Client: The target is a DNA-binding MarR family transcriptional regulator from Actinomycetes.

Target sequence: MPGGDPDARAPHPALGLNEAVHQKTRLALLTLLDEAGRADFAYLKRTLDLTDGNLGRHIDVLTTQGLVETAKEFIGRRPRTWVTITRLGEQALAAEMDVLAALVNRFRTNGTTTRDGS

Starting minibinder: SKVERAVEKMSKEAKKATKGKTAEAAKKALNKVWTKMFSVADKQGFTDDEYDEFFEALDEAFADIYEEIEARQ

Predicted complex (target, then binder):
């Protein structure tokens, strides 16, 4: 291990972004699901203005990473497809928000001084 | 059509996976087969219209299987 201060060249915070999470549609999906715990596929499709294919592809990415689960239900003969955020999904979203906060702080600290009342 | 063939293949898999099981075990098996629909559609290269057709047709086929499973109780 190098001697001295190993953090003198700490990696840029953006390198901590999670590719499975850091895509605008998947971020929106995870935040909606975090608020509700689970949501109907049709609701997600309408709320985010997606086609079945677009939503389905994003759900496949998230499911493969263990961040959400899906389940098919029938009420009588009416189908309902549920999407549920997992505990790992909640943790991944929270970690992503920490990285984004670090980026915002870095930008604000380096680029501007907070002005009182201005 | 390739949508019809995909629905038939998944329906056949679902019927096989649920055969002879208790209602509870059959519902778990049905859901496991159903979750493959996203990857099946992606692997087949379905257009958005084909995705919509697939989703709808698969729901109808699986509703029939679900009703049979419910009758086992």

Consultant: All structures and binding effects here are computed predictions, not measurements.

Client: The first mutant is Asp48Trp + Ala63Asp, in binder helix 3. Asp48 grazes target Thr51, Gly53 and Arg57, while Ala63 rests on target Phe74. Does binding go up, down or stay flat?

Consultant: Down, by prediction. No reliable bound arrangement emerges, so neither swap can be singled out. The starting design remains the baseline.

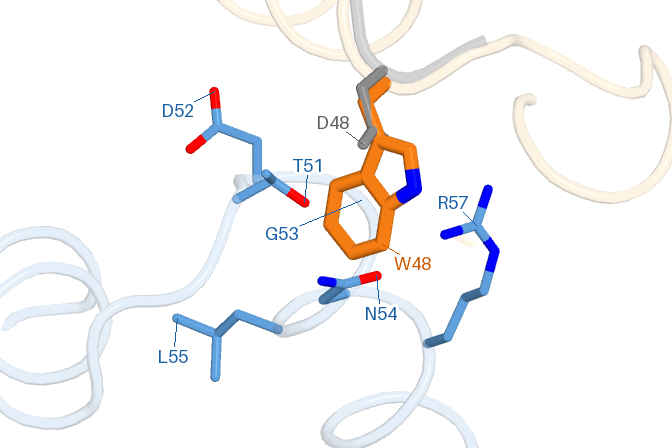
Asp48Trp overlaid on the earlier design's pose near target Thr51, Gly53 and Arg57, with the old side chain gray, the new one orange and target residues blue. These views use one predicted model apiece and draw its polar contacts as dashes; the description keeps to bonds found in a majority of the models.

Client: Binder Asp59, in helix 3, forms a salt bridge with target Lys72 and touches target Pro79. How does Asp59Pro compare with the baseline?

Consultant: Its predicted affinity falls far short, and its placement is uncertain. Proline removes the charge and probably distorts the helix too.

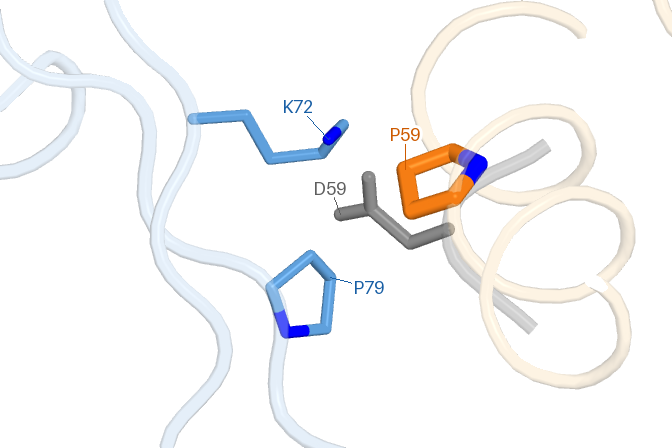
Asp59Pro beside target Lys72 and Pro79.

Client: Binder Phe38, in helix 2, nestles against target Phe41, Gly56, Ile59 and Asp60. Is Phe38His a gain?

Consultant: No, it is predicted to lose binding, with no dependable fit. This largely nonpolar patch likely suits phenylalanine better than the smaller, more polar histidine.

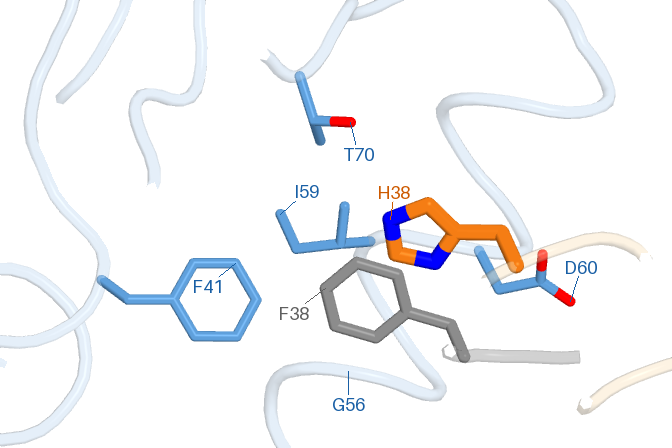
Phe38His among target Phe41, Gly56, Ile59 and Asp60.

Client: Back at the binder's bridge to target Lys72, does Asp59Glu hurt?

Consultant: Yes, it hurts modelled binding. The new contacts are unclear, but since the charge is unchanged, the extra length may be the problem.

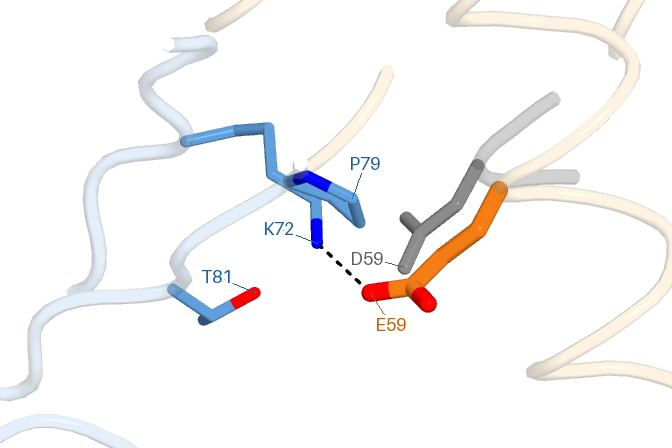
Asp59Glu near target Lys72, Pro79 and Thr81.

Client: Binder Asn31, in helix 2, touches target Ala71 and hydrogen-bonds to the backbone of target Lys72. Up, down or flat for Asn31Glu?

Consultant: Down, in the prediction, with the geometry unsettled. Glutamate cannot donate a hydrogen bond as asparagine can, which may cost that backbone link.

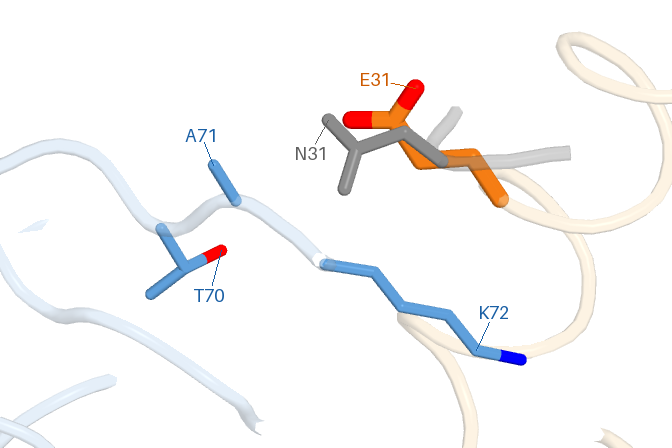
Asn31Glu beside target Thr70, Ala71 and Lys72.

Client: In binder helix 3, Phe55 leans on target Phe41, and Asp59 pairs with target Lys72. How does Phe55Ser + Asp59Glu compare?

Consultant: Computed binding falls far below the baseline, without a trustworthy placement. Asp59Glu alone costs less, suggesting that losing the ring adds to the damage.

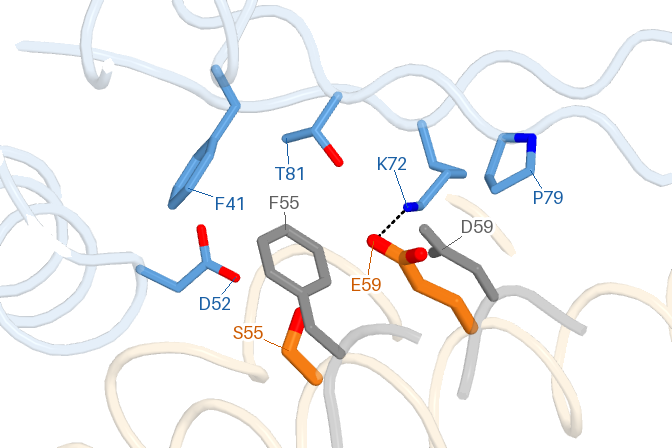
Phe55Ser + Asp59Glu with target Phe41, Lys72 and Pro79.

Client: Binder Asp42, in helix 2, forms a salt bridge with target Arg57. Should Asp42Asn count as a gain?

Consultant: Yes, it gains predicted binding and becomes the baseline. Asn42 touches and hydrogen-bonds to target Asp60, while binder Trp34 shifts from target Thr81 toward Phe74 and Pro79. A neutral amide probably suits the acidic neighbor enough to outweigh the lost bridge.

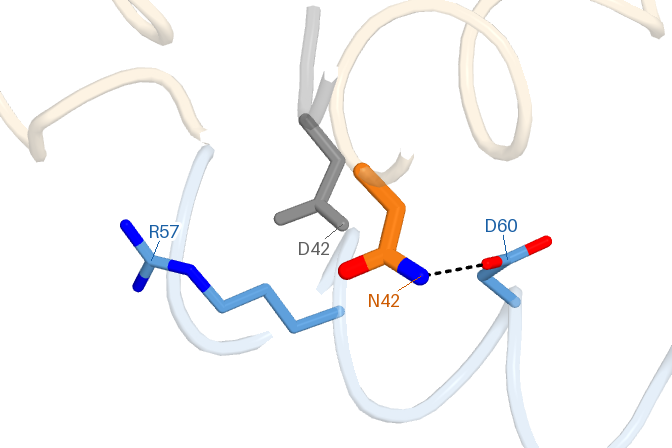
Asp42Asn with target Arg57 and Asp60.

Client: Here binder Asn31 holds the backbone of target Lys72, and binder Asp48 pairs with target Arg57. Does Asn31Met + Asp48Ser hurt?

Consultant: Yes, it is expected to hurt binding. Met31 lies along target Lys72, Glu73 and Phe74, while Ser48 only skims target Thr51 and Arg57. The lost hydrogen bond, the lost salt bridge or both could be responsible.

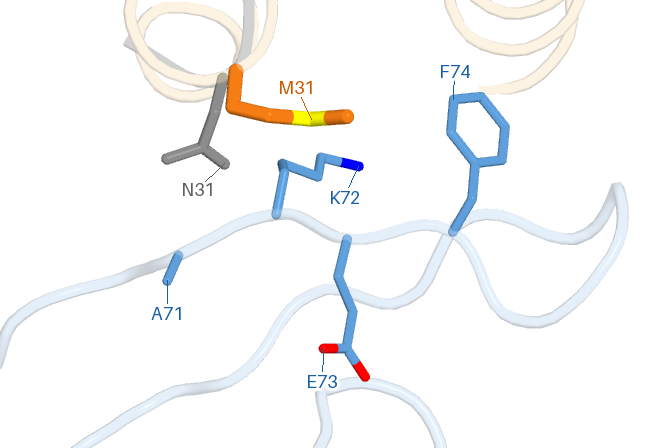
Asn31Met beside target Lys72, Glu73 and Phe74.

Client: Phe46, in a binder loop, hydrogen-bonds through its backbone to target Arg57. Which way does Phe46Asp move binding?

Consultant: Down, as modelled. Asp46 makes no lasting target contact, and packing shifts around binder Trp34 and Phe38. Phenylalanine may help position the loop, though the contacts don't establish that.

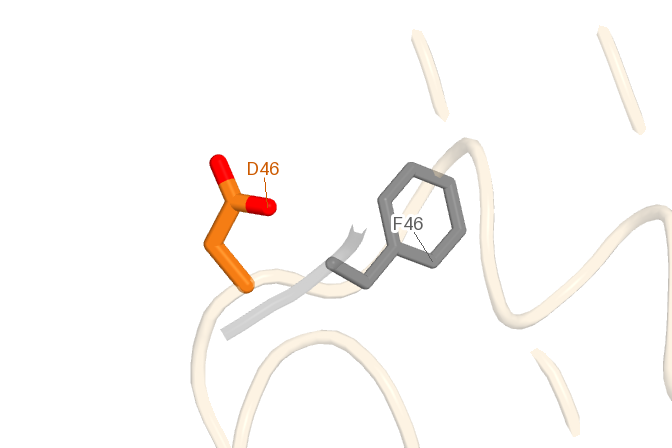
Phe46Asp, with no target residue near enough to draw.

Client: Binder Tyr51, in helix 3, lies against target Gly53 and Arg57. How does Tyr51Gln measure up?

Consultant: It falls short of the baseline in predicted affinity. Of those partners, Gln51 keeps only Gly53. A broad ring likely covers this surface better than a flexible polar chain.

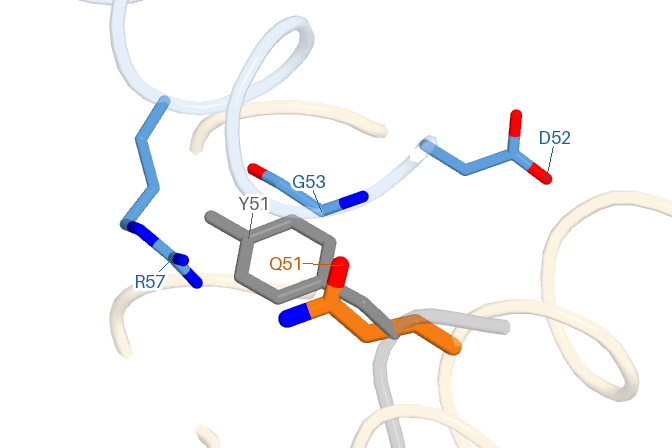
Tyr51Gln near target Asp52, Gly53 and Arg57.

Client: Binder Phe38 now contacts target Phe41, Gly56, Ile59, Asp60, Thr70 and Thr81. Is Phe38Asp a gain?

Consultant: No, predicted binding drops sharply, and no clear complex emerges. As with histidine, nonpolar packing probably suffers, and aspartate may also repel target Asp60.

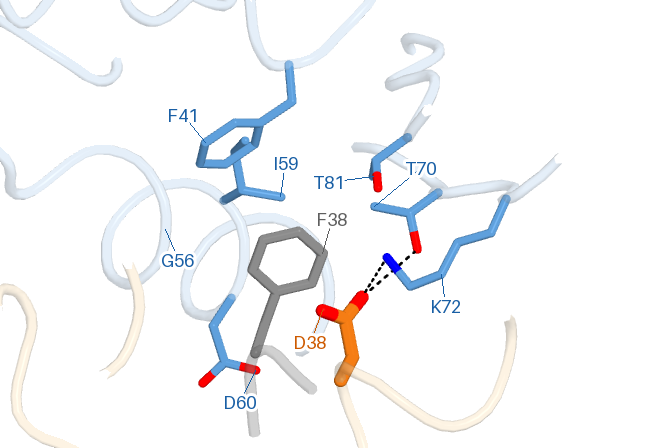
Phe38Asp among target Phe41, Ile59, Asp60 and Thr70.

Client: The binder's Asp52, in helix 3, sits near the target's own Asp52. Does Asp52Ser hurt?

Consultant: No, it helps modelled binding. Ser52 hydrogen-bonds to that target aspartate, apparently turning repulsion into attraction. The baseline now carries Asp42Asn + Asp52Ser.

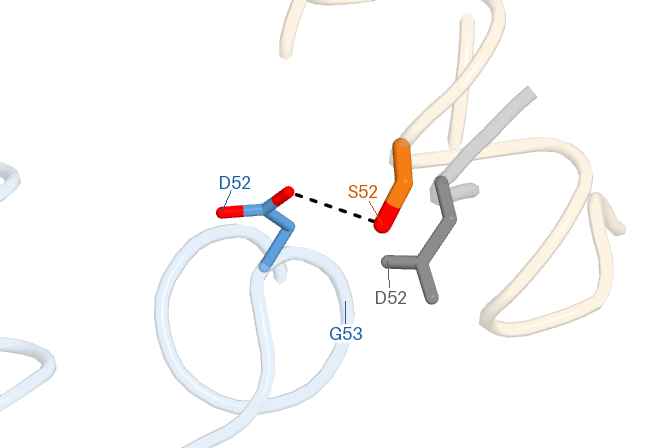
Binder Asp52Ser beside target Asp52 and Gly53.

Client: In this baseline, binder Tyr51 touches target Asp52 and Gly53, and binder Ala63 touches target Phe74. Up, down or flat for Tyr51Phe + Ala63Leu?

Consultant: Up, by prediction, so both swaps join the baseline. The old contacts remain, with Phe51 adding target Gly56 and Leu63 adding target Arg77. Binder Thr35 and Asp48 also gain hydrogen bonds to target Thr70 and Thr51, respectively. Fuller nonpolar packing is a plausible reason, but neither swap can take the credit alone.

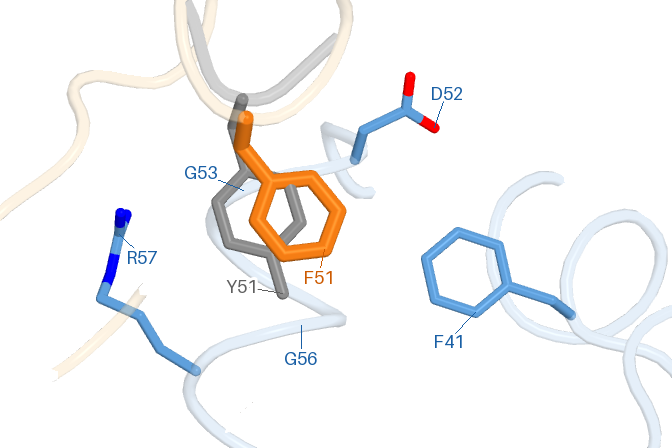
Tyr51Phe near target Asp52, Gly53 and Gly56.

Client: Binder Phe62, in helix 3, also rests on target Phe74. How does Phe62Met compare?

Consultant: It closely matches the baseline in computed affinity and isn't carried forward. Met62 only brushes target Phe74, but binder Trp34 moves onto that ring, perhaps compensating.

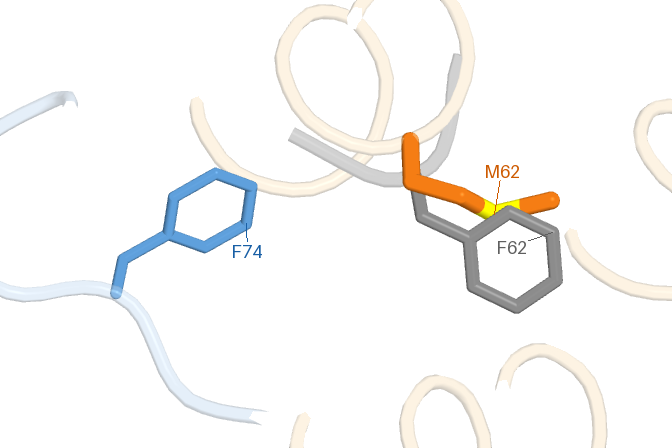
Phe62Met beside target Phe74.

Client: Binder Asn31 meets target Ala71 and still bonds to the backbone of target Lys72. Does Asn31Ile count as a gain?

Consultant: No, it loses predicted binding. Ile31 touches target Lys72 without the hydrogen bond. Glutamate and methionine cannot donate that bond either, which suggests it matters.

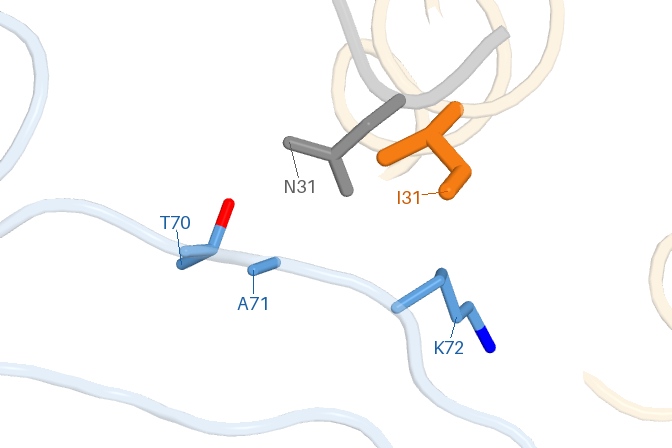
Asn31Ile with target Thr70, Ala71 and Lys72.

Client: Binder Ser39, in helix 2, makes a backbone hydrogen bond to target Asp60. Does Ser39Ala hurt?

Consultant: No, predicted binding is essentially unchanged, and the baseline keeps serine. Ala39 scarcely reaches target Asp60, and binder Thr35 loses its bond to target Thr70, so those links may contribute little.

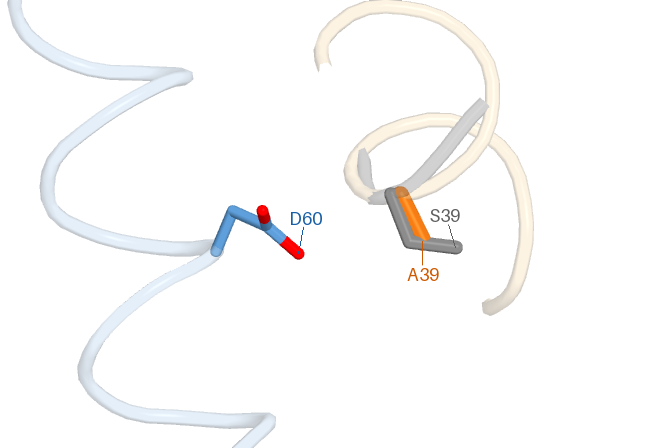
Ser39Ala beside target Asp60.

Client: Which design ranks highest overall?

Consultant: The one with Asp42Asn + Tyr51Phe + Asp52Ser + Ala63Leu. It is predicted to bind far better than the start, with a confidently modelled interface.

Its sequence: SKVERAVEKMSKEAKKATKGKTAEAAKKALNKVWTKMFSVANKQGFTDDEFSEFFEALDEAFLDIYEEIEARQ

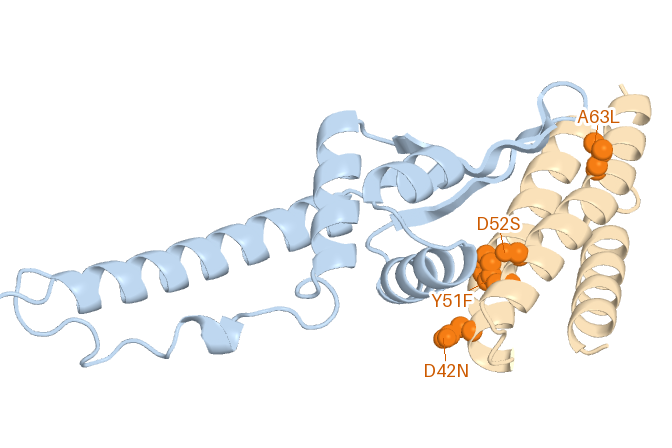
The whole final complex, target pale blue and binder pale orange, with side chains that differ from the start as orange spheres.

Client: What does this target want from a binder?

Consultant: The predictions favor an aromatic center: binder Phe38 against target Phe41 and Ile59, binder Phe55 against target Phe41, and a ring at binder position 51 over target Gly53. Binder Trp34 lies along the target strand holding Lys72, though no swap tests it. Binder Phe62, Leu63 and Tyr66 surround target Phe74, with methionine tolerated at 62.

Around that center, they favor well-matched polar groups: binder Asn31 for the backbone of target Lys72, the short acidic Asp59 for that lysine's charge, and neutral Asn42 and Ser52 facing target Asp60 and Asp52.

They disfavor acids opposite those target aspartates, polar replacements for the central rings or the binder's loop Phe46, loss of the amide at binder position 31, and proline or glutamate at binder position 59.